The starting design is a 63-residue helical minibinder aimed at a DNA primase/polymerase bifunctional N-terminal domain-containing protein from Actinomycetes. The target sequence may represent just one domain of that protein.

Target: MLSRLQPRLSGSHARRFRRRAREYAAHQWPVAALAVPRLGRCPCERGDCIEPHLLDGTTINDPEQAEETWADHGWGIALITSRFDIVDLPARYGAFLHEQLNTRCPTATVPHDRRWHFVMEPGSVDADLVAAAGGVLHSGPDDWIAASPTRIDAGFRIGWIVPPVHTQWRAYRRSDAVGALLLG

Starting design: MSEEEKKVKEIEELLEKLHKKDPNDPEVESFYRFFDFALRSGNEEKKEKVFDFLIRVLKWILR

Co-folded model of the target and the binder:
Amino acid sequence: MLSRLQPRLSGSHARRFRRRAREYAAHQWPVAALAVPRLGRCPCERGDCIEPHLLDGTTINDPEQAEETWADHGWGIALITSRFDIVDLPARYGAFLHEQLNTRCPTATVPHDRRWHFVMEPGSVDADLVAAAGGVLHSGPDDWIAASPTRIDAGFRIGWIVPPVHTQWRAYRRSDAVGALLLG
Amino acid sequence: MSEEEKKVKEIEELLEKLHKKDPNDPEVESFYRFFDFALRSGNEEKKEKVFDFLIRVLKWILR
Repeated sequence: MLSRLQPRLSGSHARRFRRRAREYAAHQWPVAALAVPRLGRCPCERGDCIEPHLLDGTTINDPEQAEETWADHGWGIALITSRFDIVDLPARYGAFLHEQLNTRCPTATVPHDRRWHFVMEPGSVDADLVAAAGGVLHSGPDDWIAASPTRIDAGFRIGWIVPPVHTQWRAYRRSDAVGALLLG
Repeated sequence: MSEEEKKVKEIEELLEKLHKKDPNDPEVESFYRFFDFALRSGNEEKKEKVFDFLIRVLKWILR
């Protein structure tokens, strides 16, 4: 069985996270291990965490290091916003923007919060407009988002509507925007 | 009535329709807040862009 040929893998869950984390790092999308509290327990072992948080803040850009980090741990995956900005929008705004961007932007849904994430070229977005629309602009090396295939609650897993491969792992460029009015 | 006043009236009508359709959806409040932001904006070009965006997105939701 293929899962038993990789010494630290004990199931399909761990293999999925390893593969995705390695894939992000291989395309220079920086990742970090995400502690996701569940049922009053947190992988960080502090016992009082109620929100997802970075385990130790180590940013992983090397695919081999990513593979080791997620070898047999149940941690979530965070994408660090050091090389792109992430626009977080309420679901109705997100669905409309997705239609306007015509699949040119890597786009994820975050079902437990009814939010959509758009991966944008750094500095391409009017932060005041995003905030005014009820969104959040994640930017810089100290910010992050939970990323596919992470599941925050008992709800559905975070998933890509427009996978990064469909845009050749490129953040959305303003020059490609037609009809998108939130982009500055 | 000015072009701006026409857009404001249209947005108010669309927001009323959205509120009646989904009176308990907390996301509806985000549309009112964005509208209020635009009304208070000192940047006329940005205000106009927000008005146009709101009309388009609200019509899309209510189609």

The binder lays its second and third helices across a largely hydrophobic surface. From helix 2, Phe31, Phe34 and Phe37 cover a strip running from the target's Tyr93 to its Leu129, Ala132 and Ala133. From helix 3, Phe53, Arg56, Val57 and Trp60 gather around target Phe96. At one edge, the binder's Asp22, Asp25 and Glu27 form salt bridges with target Arg92, and the last two also reach target Arg114. At the other, binder Lys46 pairs with target Asp126.

All structures and binding effects described here are computed rather than measured. Each trial mutates the binder, starting from the best design so far, and is judged against that design.

In trial 1, the Phe34→Leu, Lys49→Leu variant's predicted affinity for the target drops sharply. It cannot be placed reliably on the target. Phe34 had spanned target Tyr93, Leu129, Ala132, Ala133 and Leu182, whereas Lys49 had no lasting contact. The smaller leucine may underfill the space at position 34, although the two mutations are not tested apart.

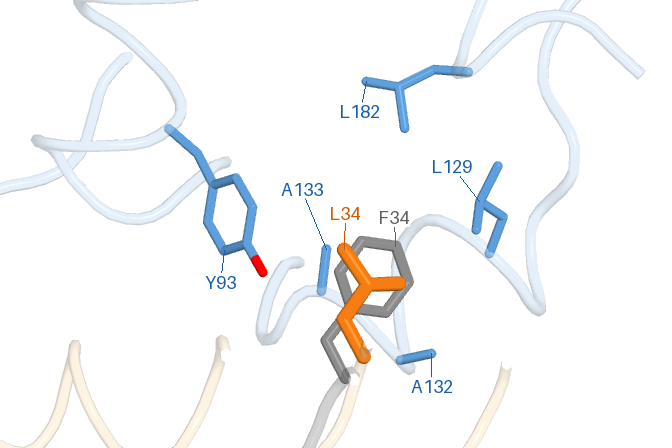
Phe34→Leu near target Tyr93, Leu129, Ala132, Ala133 and Leu182, with the old side chain gray, the new one orange and the target's residues blue. Only one of the repeated predictions is pictured each time, with dashes for its possible hydrogen bonds; the text counts only contacts that most of the models share.

In trial 2, the Ser30→Met, Val57→Leu variant is predicted to lose affinity. Met30 rests against target Pro90 and Tyr93 but gives up serine's backbone hydrogen bond to Tyr93. Leu57 keeps target Phe96 and adds Tyr93. Elsewhere, Asp22 and Asp25 lose their salt bridges to target Arg92 and Arg114, respectively. The added nonpolar contact may not repay these polar losses.

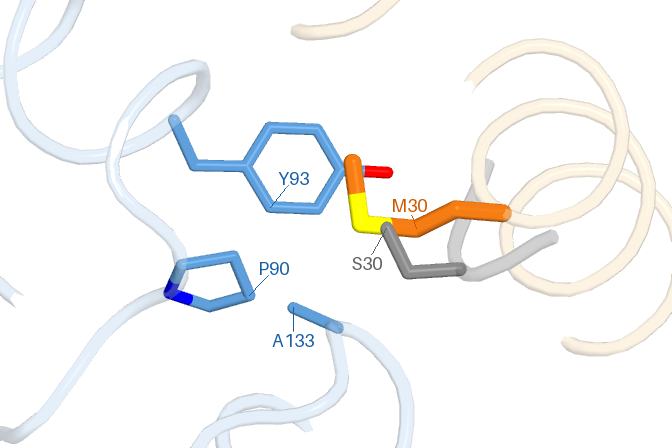
Ser30→Met beside target Pro90, Tyr93 and Ala133.

With Glu27→Arg and Phe37→Tyr in trial 3, the binder is expected to bind far less tightly. No dependable binding arrangement emerges. Glu27 had paired with target Arg92 and Arg114 and hydrogen-bonded to the nearby backbone, so an arginine here plausibly turns attraction into repulsion. Any effect of Tyr37, where phenylalanine met target Leu129 and Ala132, is hidden.

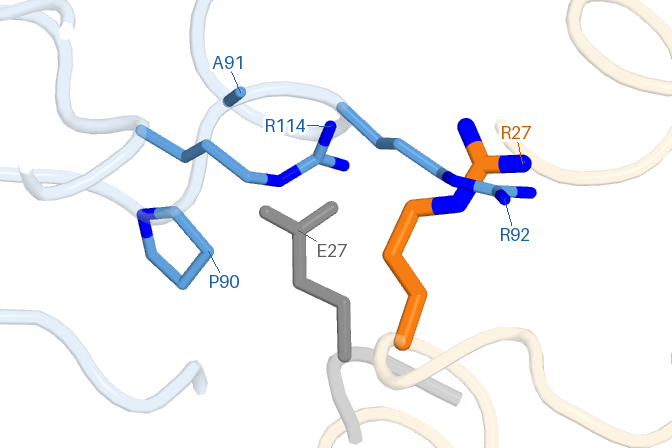
Glu27→Arg laid onto the earlier design's pose, with target Pro90, Ala91, Arg92 and Arg114.

Trial 4 modifies the binder through Ser30→Trp and Phe34→Val, and its predicted affinity falls steeply. Trp30 retains the backbone hydrogen bond to target Tyr93 and reaches Ala133 and Gly134, but the short Val34 loses target Tyr93 and Leu182. The binder shifts, and both salt bridges to target Arg114 disappear. Bulk at position 30 apparently cannot replace the ring at 34.

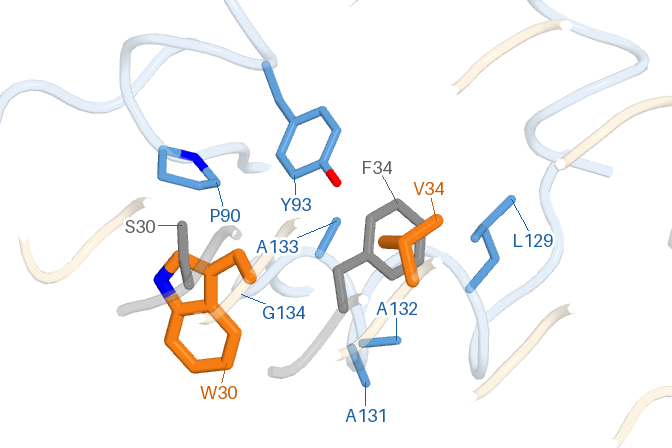
Phe34→Val and Ser30→Trp among target Tyr93, Leu129, Ala132, Ala133 and Gly134.

In trial 5, the computed affinity of the Leu18→Met, Phe31→Leu variant decreases greatly. Its position on the target becomes uncertain. Leu18 had only grazed target Arg92, while Phe31 lay against both Arg92 and Tyr93. A flat ring suits those planar groups, so its removal is the likelier cause.

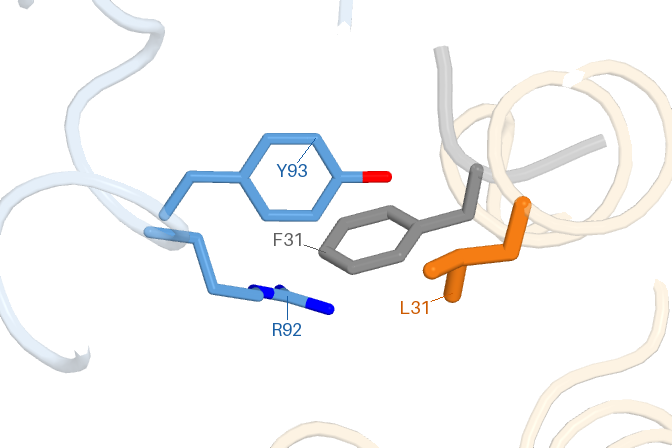
Phe31→Leu next to target Arg92 and Tyr93.

The Phe31→Tyr, Lys46→Leu variant of trial 6 is expected to lose much of its affinity. The prediction settles on no clear complex. Tyrosine preserves the ring that faced target Arg92 and Tyr93 but adds a hydroxyl. Leucine removes the charge that paired with target Asp126. Either change could be responsible.

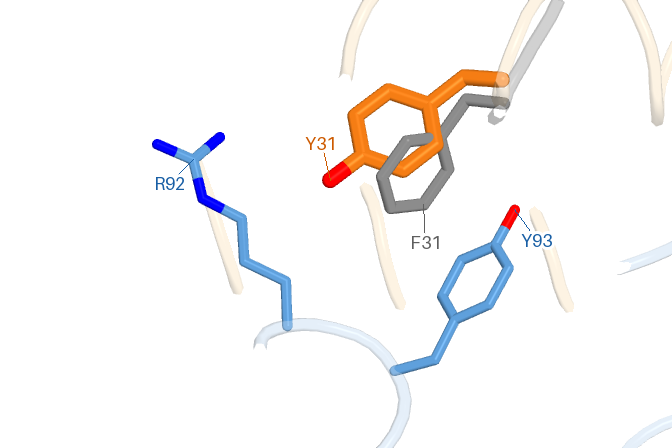
Phe31→Tyr next to target Arg92 and Tyr93.

With His19→Lys and Val57→Phe in trial 7, the binder is expected to bind more tightly. Valine touched only target Phe96, whereas Phe57 reaches Arg92, Tyr93 and Phe96, probably filling space between them. Neither residue at position 19 holds a contact, which points to Phe57 without proving it. The gain comes despite losing the same Asp22 and Asp25 salt bridges as in trial 2, so those appear dispensable. Both mutations are carried forward.

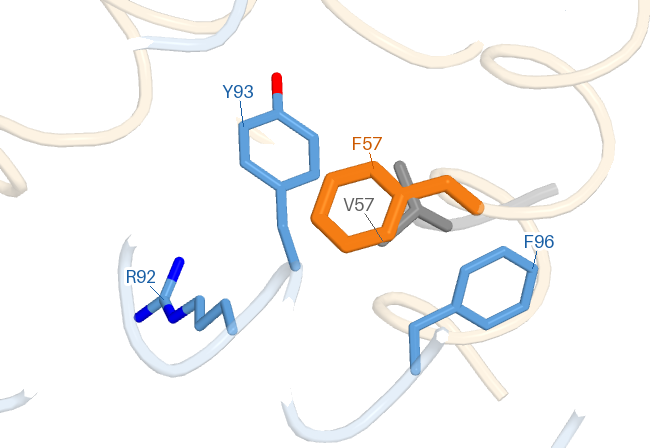
Val57→Phe with target Arg92, Tyr93 and Phe96.

In trial 8, Asp25→Glu and Phe34→Leu modify the binder, and its modelled affinity falls. Glu25 maintains the salt bridge to target Arg92, although Glu27 loses its own. Where Phe34 sat against target Tyr93, Ala132 and Ala133, leucine merely brushes Tyr93, Leu129 and Ala132. Binder Ser30 gains contact with Tyr93, but that seems too little to offset the looser fit.

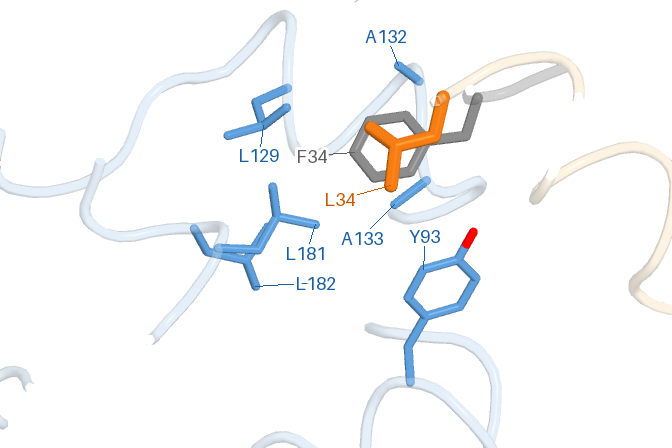
Phe34→Leu amid target Tyr93, Leu129, Ala132, Ala133 and Leu182.

In trial 9, the Phe34→Tyr, Arg56→Gln variant's predicted affinity decreases sharply. Tyr34 keeps target Ala132 and Ala133 and trades Tyr93 for Leu182. Gln56 sits closer against target Phe96 than arginine did and hydrogen-bonds to Gln100. These contacts do not explain so large a loss, though a hydroxyl in the nonpolar patch around position 34 could be costly.

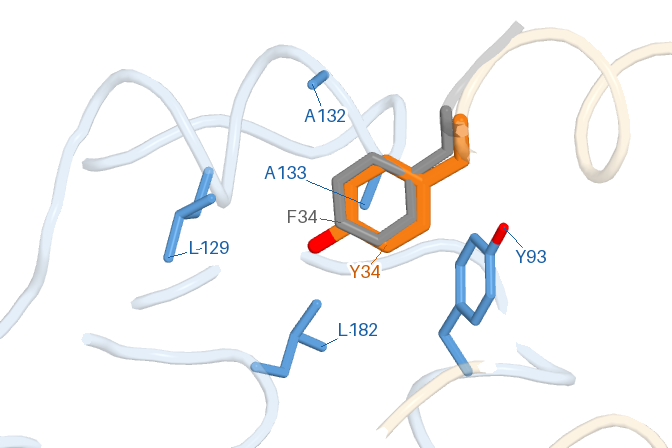
Phe34→Tyr amid target Tyr93, Leu129, Ala132, Ala133 and Leu182.

Trial 10's Asp25→Tyr, Trp60→Ala variant is predicted to lose a great deal of affinity. No trustworthy placement is found. Trp60 had covered target Ala95, Phe96 and Glu99 and hydrogen-bonded to Glu99, roles that alanine's methyl group cannot fill. Tyr25 also removes a charge that paired with target Arg92, so both may contribute.

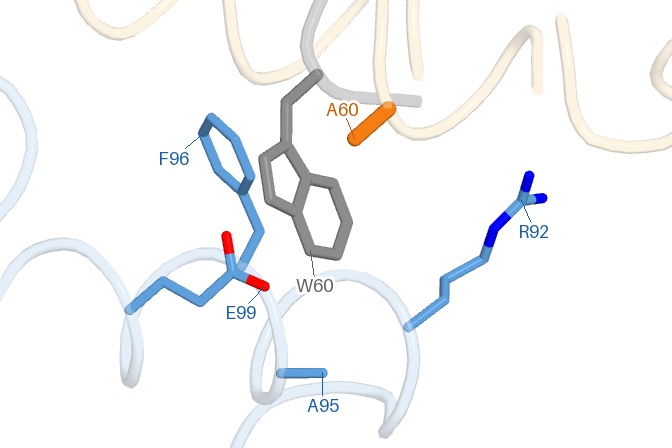
Trp60→Ala near target Arg92, Ala95, Phe96 and Glu99.

With Arg56→Tyr and Phe57→Val in trial 11, the binder is expected to bind much less tightly. The modelled complex becomes unreliable. Valine withdraws the ring from target Arg92, Tyr93 and Phe96. Yet the starting design docked with Val57, so the stiff Tyr56, replacing an arginine that only skimmed target Phe96 and Leu181, may add to the damage.

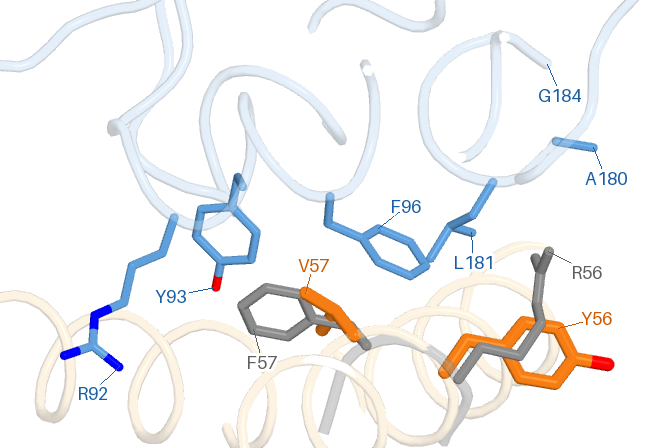
Phe57→Val and Arg56→Tyr facing target Arg92, Tyr93, Phe96 and Leu181.

Trial 12 introduces Asp25→Tyr and Phe53→Tyr, and predicted affinity falls a long way. The binder has no well-defined seat. Phe53 had nestled among target Tyr93, Phe96 and Leu181, where a hydroxyl might find neither room nor a partner. However, Tyr25 again forfeits the salt bridge to target Arg92 and could account for the result itself.

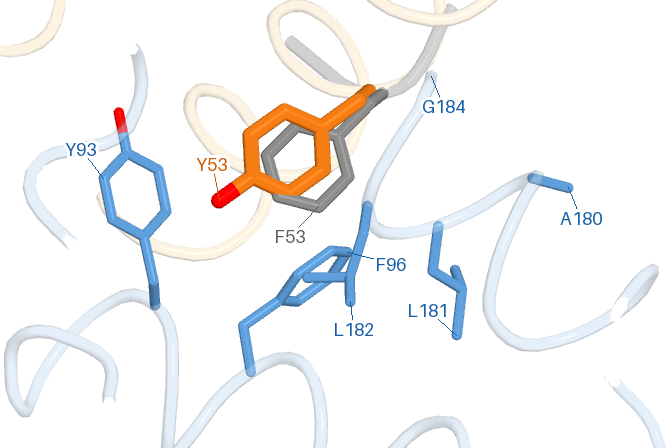
Phe53→Tyr laid onto the earlier design's pose, with target Tyr93, Phe96, Leu181 and Leu182.

In trial 13, the Lys46→Arg, Val50→Tyr variant's computed affinity decreases. Arg46 still pairs with target Asp126 but loses lysine's contact with Leu129. Tyr50 now leans on that leucine, which valine scarcely reached. One contact replaces another, so the reason for the loss is unclear.

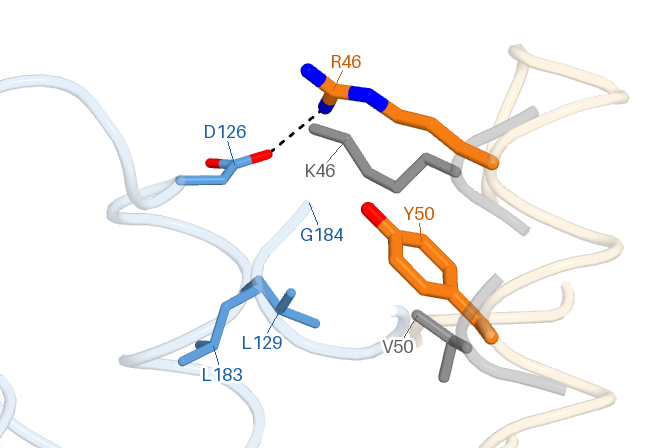
Lys46→Arg and Val50→Tyr near target Asp126, Leu129 and Leu183.

The Glu27→Asp, Phe37→Tyr variant of trial 14 is predicted to gain affinity. The shorter Asp27 preserves both the close contact and the salt bridge with target Arg92. Tyr37 stays on target Leu129 and Ala132 while losing contact with Asp128. No new contact explains the gain, though a less flexible acid or a hydroxyl open to water might help. Tyr37's acceptance here also suggests that Arg27 was the trouble in trial 3. Both mutations are carried forward.

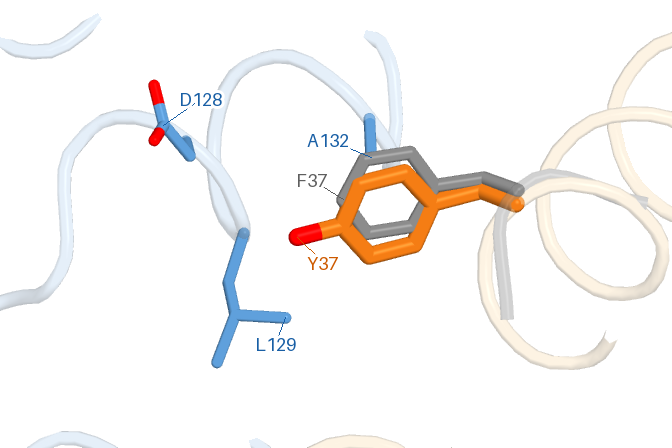
Phe37→Tyr beside target Asp128, Leu129 and Ala132.

With Asp27→Glu and Phe31→Tyr in trial 15, the binder is expected to bind less tightly. Glu27 touches target Arg92 but forms no salt bridge, and Tyr31 meets target Tyr93 as phenylalanine did. Contact with target Leu129 passes from Tyr37 to Phe34. The missing bridge may matter, but glutamate made it in earlier designs, so its length alone is an incomplete explanation.

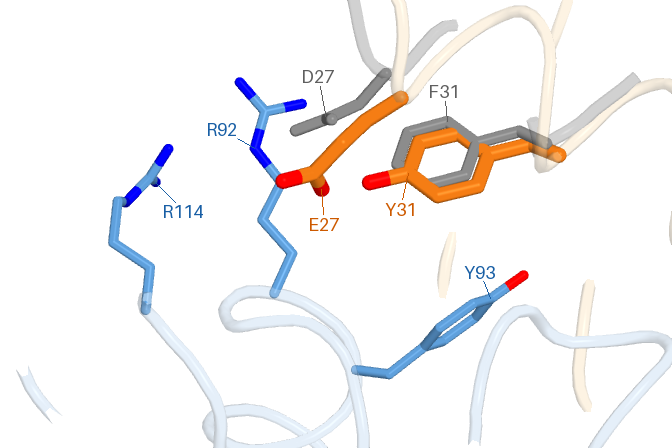
Asp27→Glu and Phe31→Tyr with target Arg92, Tyr93 and Arg114.

In trial 16, the binder is altered by Asp25→His and Lys46→Arg, and its predicted affinity plunges. It no longer docks convincingly. Histidine lacks the negative charge that held target Arg92. Since Arg46 could still pair with target Asp126 in trial 13, suspicion falls mainly on position 25.

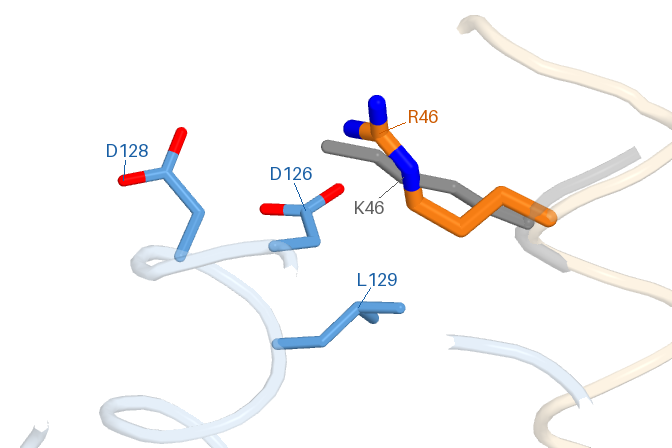
Lys46→Arg laid onto the earlier design's pose, with target Asp126, Asp128 and Leu129.

In trial 17, the Phe57→Pro, Ile61→Val variant's modelled affinity decreases greatly. No credible bound arrangement remains. Proline removes the ring that met target Arg92, Tyr93 and Phe96, and it lacks the backbone NH needed for regular helical hydrogen bonding, so it may distort helix 3. Val61 also shortens a side chain that rested on target Arg92.

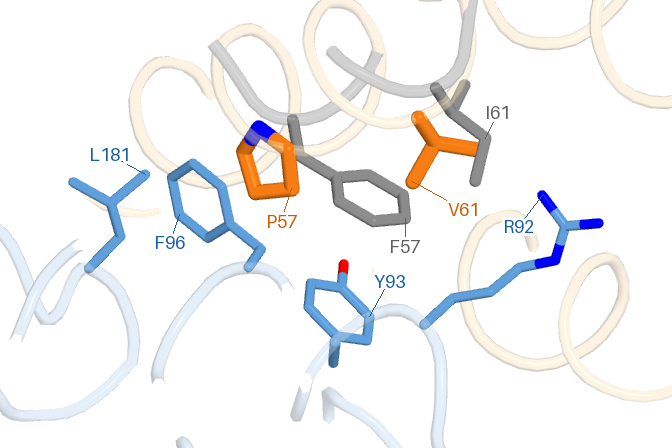
Phe57→Pro and Ile61→Val facing target Arg92, Tyr93, Phe96 and Leu181.

The best design overall comes from trial 14 and carries His19→Lys, Glu27→Asp, Phe37→Tyr and Val57→Phe. It is predicted to bind far more tightly than the starting design, and its interface is modelled with confidence.

Final design: MSEEEKKVKEIEELLEKLKKKDPNDPDVESFYRFFDYALRSGNEEKKEKVFDFLIRFLKWILR

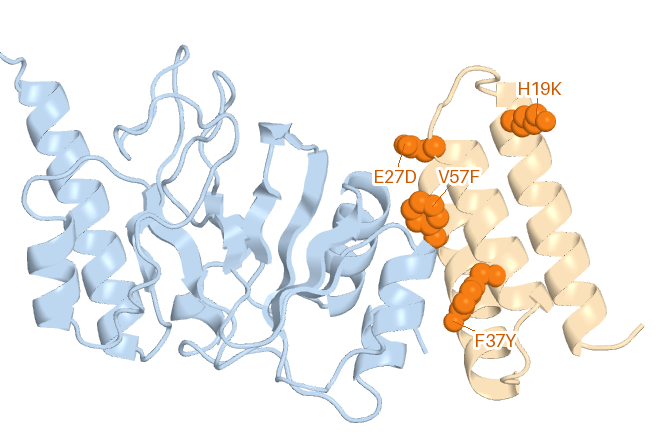
The final complex, with the target pale blue, the binder pale orange and the side chains that differ from the start shown as orange spheres.

For this target, the predictions favor an aromatic core flanked by complementary charges. On helix 3, they favor phenylalanines at 53 and 57 against target Tyr93 and Phe96, tryptophan at 60 to cover Phe96 and hydrogen-bond to Glu99, and isoleucine at 61 beside Arg92. On helix 2, they favor Phe31 against target Tyr93, Phe34 over Ala132, Ala133 and Leu182, and Tyr37 by Leu129. At the edges, aspartates at binder positions 25 and 27 suit target Arg92, while Lys46 serves both target Asp126 and Leu129.

The predictions discourage shrinking the core rings, adding hydroxyls at 31, 34 or 53, removing or reversing the negative charges at 25 and 27, and placing proline within helix 3. Because every trial pairs two mutations, these preferences for individual positions remain inferences.